User: The target is a bacterial type II toxin-antitoxin system RelE/ParE family toxin.

Target sequence: MRNCWHLLKTTCGPAALAPYVRSSANSSVPAKYRVEITQSAEGDVDEIWNHIGADSIENATRFVMQLEQKIRTLEGMPHRCPAIPENKLLGTLYRHLILGDYRVIFRIAASSVFVLRIVHGNRLLDTSFFGEGV

Starting nanobody sequence: QVKLQQSGGGLVQPGGSLRLSCAASESISSFNFAGWYRQAPGNQRELVATINNEGHEKYADSVKGRFTISRDNAKNTVYLQMNNLEPGDTAVYYCNLIQRPGLFMIDYYWGQGTQVTVSS

A model of the two together, with the target as the first chain:
Amino acid sequence: MRNCWHLLKTTCGPAALAPYVRSSANSSVPAKYRVEITQSAEGDVDEIWNHIGADSIENATRFVMQLEQKIRTLEGMPHRCPAIPENKLLGTLYRHLILGDYRVIFRIAASSVFVLRIVHGNRLLDTSFFGEGV
Amino acid sequence: QVKLQQSGGGLVQPGGSLRLSCAASESISSFNFAGWYRQAPGNQRELVATINNEGHEKYADSVKGRFTISRDNAKNTVYLQMNNLEPGDTAVYYCNLIQRPGLFMIDYYWGQGTQVTVSS
């Protein structure tokens, strides 16, 4: 089966005691987050693939594989990622994850992570870039 | 499954020309990149040229100005025009197509290879 991204990581059986899957030593069980990738972020990956691939298909392939691995880490402890400096200007609570020269911009809501955009580090961000009320 | 059929190789004298063709069994308009690679005996396979779906071309330094990659979406075919051939161009040439069927998925399709021999 090809590795197709979908946001449901586990297909565990009907076991009501999901904690058997993992536990931590602290006083709470860390939540697993469902990572969702927006249509805008999907388009960003396409654009980046084509941009890098124009110079090196091998580098574009490596970047996309590394990007998948990085985004998958957001299933656990996504609050570890710093808030973006633009939040003050934008009135948002976005965070980012760095991969090379690119930023993965995301937000957390309940038990989900929404990957909003993937942008070069030089990109200036304004409210129109993210659309309304995300 | 996309199948790639190559043609157009052969024996040519130095300074001569050949055009390689790579015909796909289905539409190539959805592929992000098409390319040509070559491998001489005892060497690693090396990139010769690529073309993306917007027509942007890239060439290895050793072939710039002599080789031209092109694609014809109506014929589902990728070409490599090779001019002013040198003995160092002798190799098996492979075409490939590269597709992203999913967000993080990358598929490579390879032709069977065609021999190009540059010899007096």
């Amino acid at each position: 089966m090809r590795n197709c991204w979908h946001l449901l990581k586990t297909t565990c059986g009907p076991a009501a005691l999901a904690p058997y899957v993992r536990s931590s030593a602290n006083s709470s069980v860390p939540a697993k987050y469902r990572v969702e990738i927006t249509q805008s972020a999907e388009g960003d990956v396409d654009e980046i693939w084509n941009h890098i691939g124009a110079d090196s298909i091998e580098n574009a392939t490596r970047f996309v594989m590394q990007l998948e691995q990085k985004i998958r880490t957001l299933e656990g402890m996504p609050h570890r990622c710093p808030a973006i400096p633009e939040n003050k200007l934008l009135g948002t609570l976005y965070r980012h994850l760095i991969l090379g020269d690119y930023r993965v911009i995301f937000r957390i809501a309940a038990s989900s992570v929404f990957v909003l955009r993937i942008v070069h580090g030089n990109r200036l961000l304004d409210t129109s870039f993210f659309g309304e009320g995300v | 499954q996309v199948k790639l059929q190559q043609s157009g190789g052969g024996l040519v004298q130095p300074g001569g020309s050949l055009r390689l063709s790579c015909a796909a069994s289905e539409s190539i308009s959805s592929f992000n990149f098409a390319g040509w690679y070559r491998q001489a005996p005892g060497n690693q396979r090396e990139l010769v040229a690529t073309i993306n779906n917007e027509g942007h071309e890239k060439y290895a330094d050793s072939v710039k100005g002599r080789f031209t990659i092109s694609r014809d979406n109506a014929k589902n075919t990728v070409y490599l025009q090779m001019n002013n051939l040198e003995p160092g161009d002798t190799a098996v040439y492979y075409c490939n197509l590269i597709q992203r069927p999913g967000l993080f998925m990358i598929d490579y399709y390879w032709g069977q290879g065609t021999q190009v021999t540059v010899s007096s």

Model: The structures and binding changes discussed here are computed predictions, not experimental observations.

User: Numbering sequentially along each chain, how does the binder mutant R100→L fare against the starting design?

Model: It is predicted to fare worse. In CDR3, R100 lies against target W49 and forms a salt bridge with target D46. Leucine still touches W49 but cannot pair with the acid, and the pose shifts. The positive charge probably matters, and arginine stays.

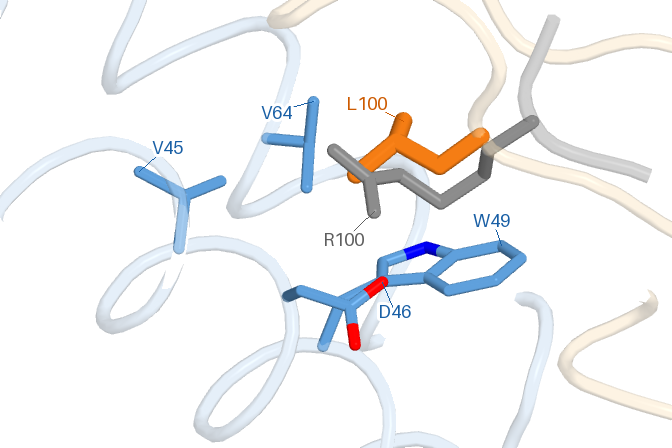
R100→L, with the old side chain gray, the new one orange, and target residues including D46 and W49 blue. Each close-up shows one of several predicted models, with close polar atoms joined by dashes; the description keeps to bonds found in a majority of the models.

User: Tighter or looser binding after N32→I/F33→Y/H56→V/M105→A?

Model: Looser, by prediction. In a shifted pose, binder position 32 loses its hydrogen bond to target N50, position 33 keeps only target I57, and position 105 leaves target N3 and C4. Position 56 has no lasting contact either way. No single swap can be blamed, and the starting design remains the incumbent.

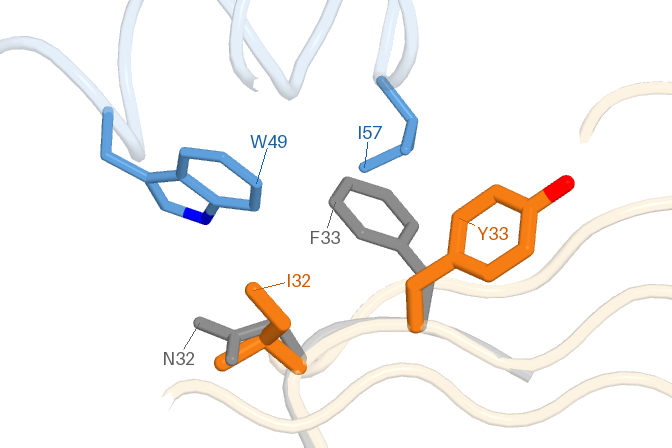
F33→Y and N32→I near target W49 and I57, with the old binder overlaid on the new pose.

User: Suppose F33→W/R100→Y/F104→R/M105→W were present. Would this be a poorer binder?

Model: Yes, a far poorer one is predicted, with no reliable pose. The swaps remove the charge that pairs with target D46 and put a charge where binder F104 meets target W5, I37, V64 and L67. Either could hurt, as could the bulky tryptophans.

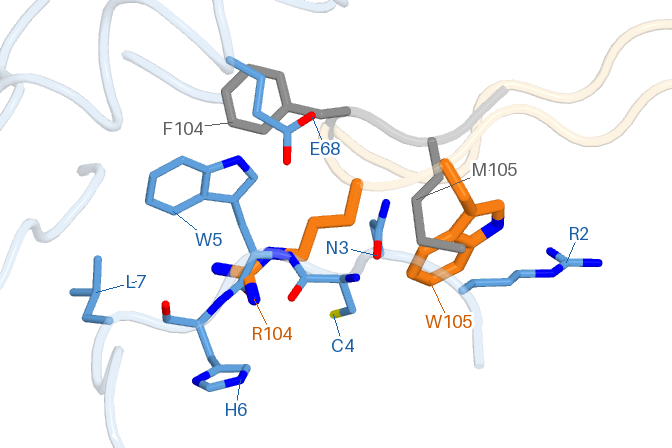
F104→R and M105→W overlaid on the earlier pose, near target N3, C4, W5 and E68.

User: With I98→V, would the binder hold on more firmly?

Model: Yes, more firmly in the model, and this mutant becomes the incumbent. Valine, one carbon smaller, preserves this CDR3 position's packing against target W49 and I57. Elsewhere, binder K58 gains a salt bridge to target D55, and binder Y108 reaches target I57. The smaller side chain may let its neighbours settle closer.

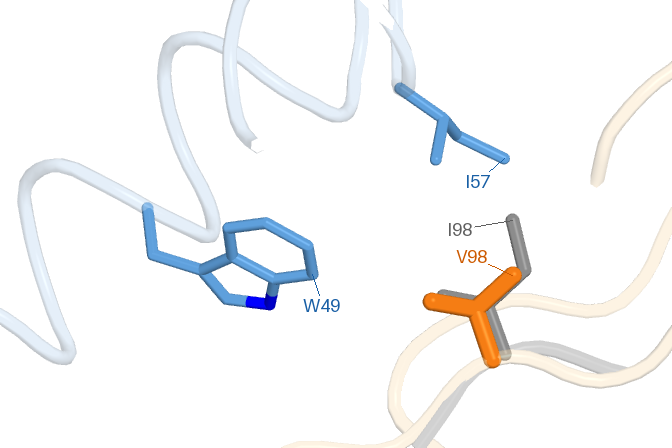
I98→V beside target W49 and I57.

User: Does F104→Y improve or worsen binding?

Model: It worsens predicted binding, so phenylalanine stays. Tyrosine keeps this CDR3 residue's contacts with target V64, L67 and E68 and adds L7, so the contacts do not explain the loss. Burying a hydroxyl in largely nonpolar surroundings may be costly.

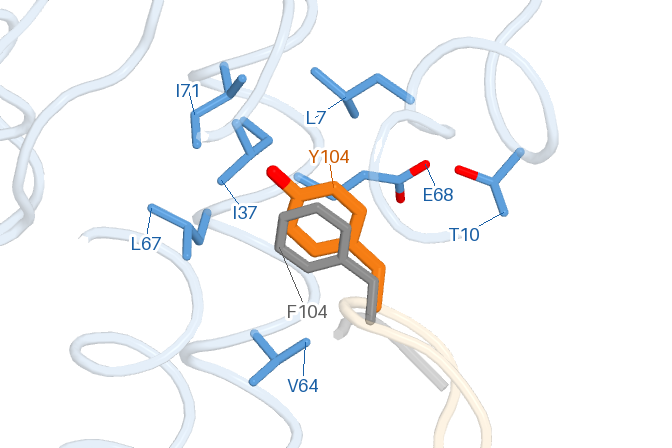
F104→Y among target L7, V64, L67 and E68.

User: How would you tag I106→R: better, worse or tie?

Model: Worse, by a large predicted margin. In the incumbent's CDR3, I106 rests against target W49, T61 and V64. The mutant cannot be placed with confidence, which suggests that this mostly hydrophobic patch does not accommodate a long, charged side chain.

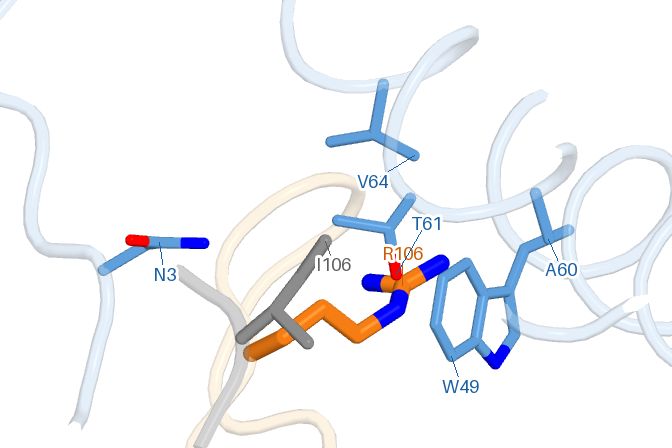
I106→R overlaid on the earlier pose, near target W49, T61 and V64.

User: How does F33→R/T50→I/K58→R/F104→L fare against the incumbent?

Model: It is predicted to fare far worse, and its placement is uncertain. The binder gives up the F33 ring beside target W49 and I57 and the F104 ring beside target V64 and L67. Lost aromatic packing is a plausible cause, though the CDR2 swaps at 50 and 58 may contribute.

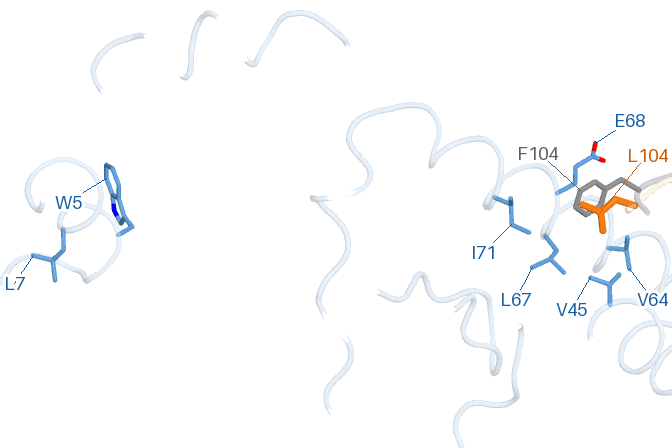
F104→L among target W5, V64, L67 and E68.

User: Tighter or looser after R100→K?

Model: Tighter, the model says, so K100 joins V98 in the incumbent. Like arginine, lysine pairs with target D46 and leans on target W49. Alongside the leucine result, this supports a need for positive charge here, although the contacts do not show why lysine is preferred.

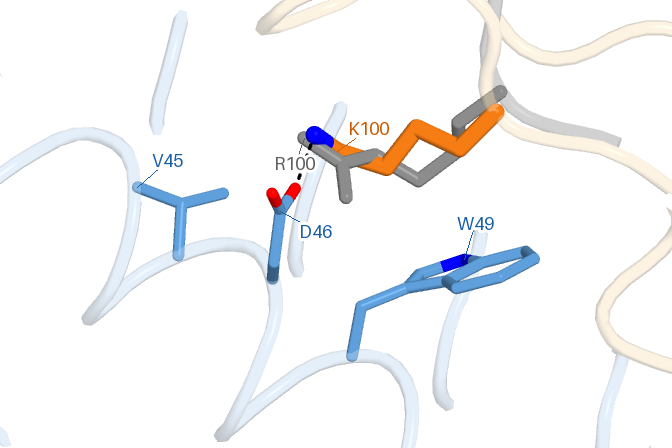
R100→K beside target V45, D46 and W49.

User: Would F33→Y/T50→D/K58→Q/D107→E make a poorer binder?

Model: No, it is expected to be about as good, and the incumbent stays. Binder Y33 touches only target I57, which binder position 50 no longer reaches. Binder Q58 loses the salt bridge to target D55 but keeps the hydrogen bond to its backbone, while position 107 has no stable partner before or after. Other contacts disappear too, leaving the tie unexplained.

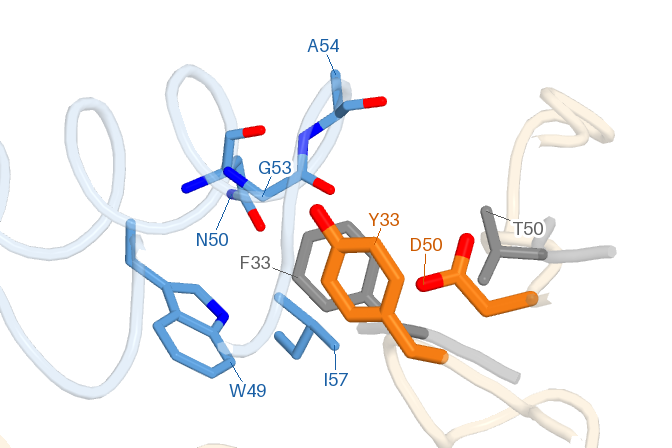
F33→Y and T50→D near target W49, N50, G53 and I57.

User: Would V98→A/F104→L/D107→L/Y108→Q give a firmer hold?

Model: No, the computed hold is less firm. Binder A98 only grazes target W49 and I57, binder L104 retains just target E68, and binder Q108 lacks tyrosine's hydrogen bond to target T61. Position 107 still makes no regular contact. Thinner packing across CDR3 is the likely cost, though no swap is isolated.

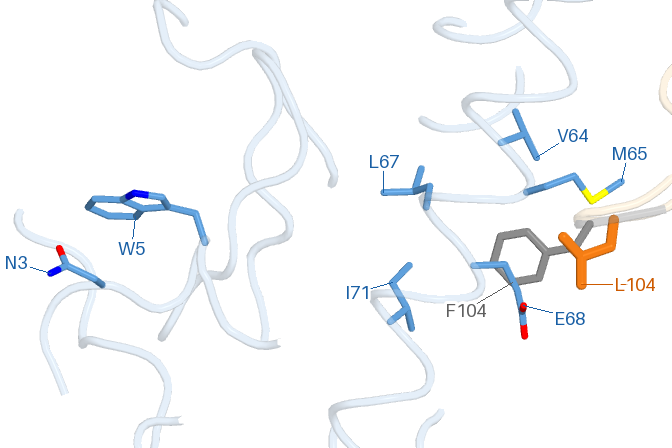
F104→L near target W5, V64, L67 and E68.

User: Can you tell me whether F33→H/K58→Y/F104→H/I106→V improves or worsens binding?

Model: It greatly worsens modelled binding, and no trustworthy pose emerges. Both phenylalanines become smaller, more polar rings, the lysine that pairs with target D55 goes, and binder position 106 shrinks. Together these probably erode the interface, but their shares are unknown.

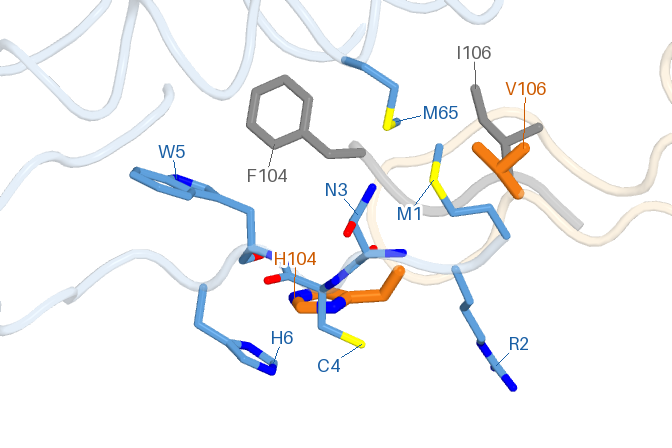
F104→H and I106→V overlaid on the earlier pose, near target N3, C4, W5 and M65.

User: Better, worse or tie for N32→S/N52→S/L103→V/D107→E?

Model: Better, as predicted, and all four swaps enter the incumbent. The pose shifts, and S32 in CDR1 hydrogen bonds to target W49, whereas asparagine bonds to target N50. Binder V103 keeps target E42 and V45 but releases I37, and binder K100 adds packing against target D46. Binder S52 and E107 have no persistent contacts, and binder Y37 loses its hydrogen bond to target E58. The gain belongs to the set as a whole.

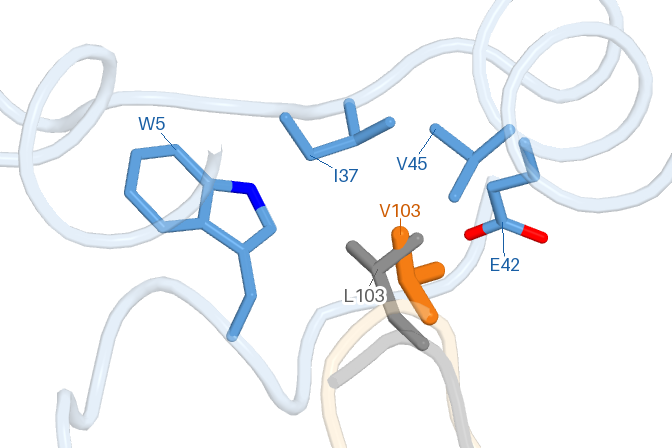
L103→V near target W5, I37, E42 and V45.

User: Suppose the incumbent carried F33→I/K100→F/V103→I/F104→Y. Would it be poorer?

Model: Yes, far poorer by prediction, with no dependable pose. Phenylalanine at binder position 100 cannot form the salt bridge to target D46, and tyrosine at 104 is already unfavorable alone. Both are suspects, but the isoleucines cannot be cleared.

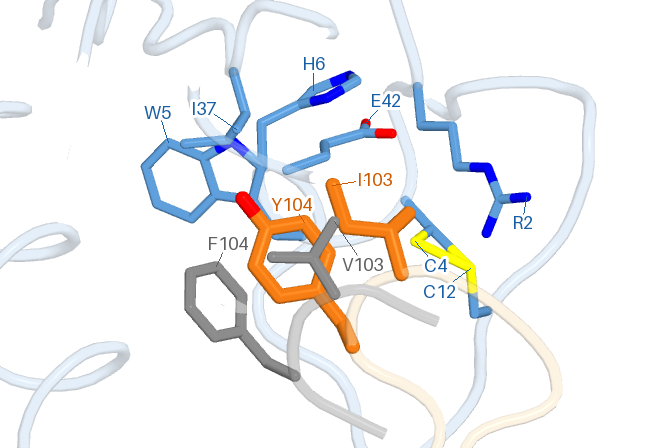
F104→Y and V103→I overlaid on the earlier pose, near target W5, C12, I37 and E42.

User: Would the binder grip more firmly with I106→S?

Model: No, far less firmly in the model. Binder I106 covers target W49, T61 and V64, and with serine there the pose becomes uncertain. Small, polar serine and long, charged arginine both do badly as single swaps, which points to a need for hydrophobic bulk.

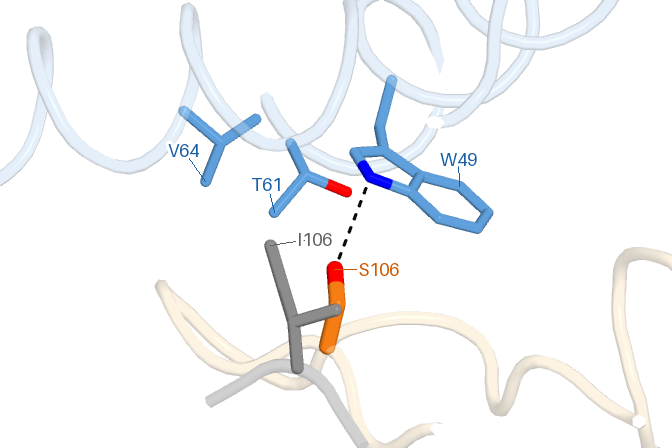
I106→S beside target W49, T61 and V64.

User: Does F33→L/K58→Q/G102→D/Y108→G improve or worsen binding?

Model: It sharply worsens predicted binding. The pose moves, binder L33 loses target W49 and N50, and binder G108 gives up target I57 and T61. Binder Q58 touches target A54 and D55, while binder D102 finds no steady partner. Removing the aromatic rings may explain much of this, though the swaps are not separated.

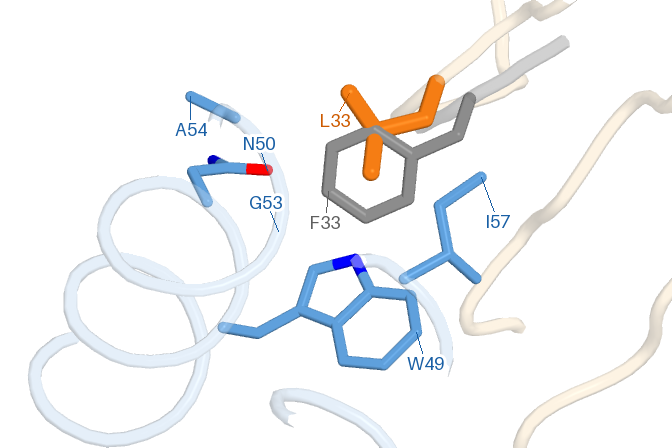
F33→L near target W49, N50, G53 and I57.

User: Which design comes out best overall?

Model: The one carrying N32→S/N52→S/I98→V/R100→K/L103→V/D107→E. It is predicted to be far better than the start, and its interface is modelled with confidence.

Final sequence: QVKLQQSGGGLVQPGGSLRLSCAASESISSFSFAGWYRQAPGNQRELVATISNEGHEKYADSVKGRFTISRDNAKNTVYLQMNNLEPGDTAVYYCNLVQKPGVFMIEYYWGQGTQVTVSS

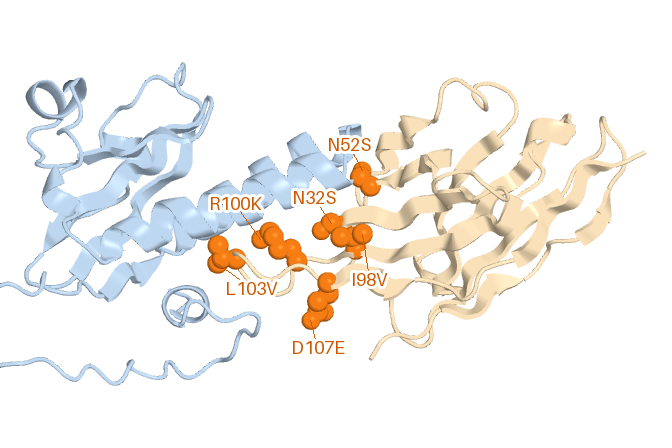
The whole final complex, with the target pale blue, the binder pale orange, and side chains that differ from the start as orange spheres.

User: What does this target want from a binder?

Model: The predictions favor a hydrophobic core in CDR3. That means isoleucine at 106 against target W49, T61 and V64, and phenylalanine at 104 among target W5, I37, V64, L67, E68 and I71. They also favor compact valine at 98 against target W49 and I57, and a positive charge at 100, preferably lysine, facing target D46.

Around that core, binder S32 and F33 meet target W49, binder V103 meets target E42 and V45, and binder Y108 hydrogen bonds to target T61. These preferences are less certain because they come from combined swaps, and one mutant with tyrosine at 33 and glutamine at 58 ties.

The predictions argue against a charged or small polar residue at 106, an added hydroxyl at 104, losing the charge at 100, and replacing several interface residues with smaller ones when that strips away aromatic packing.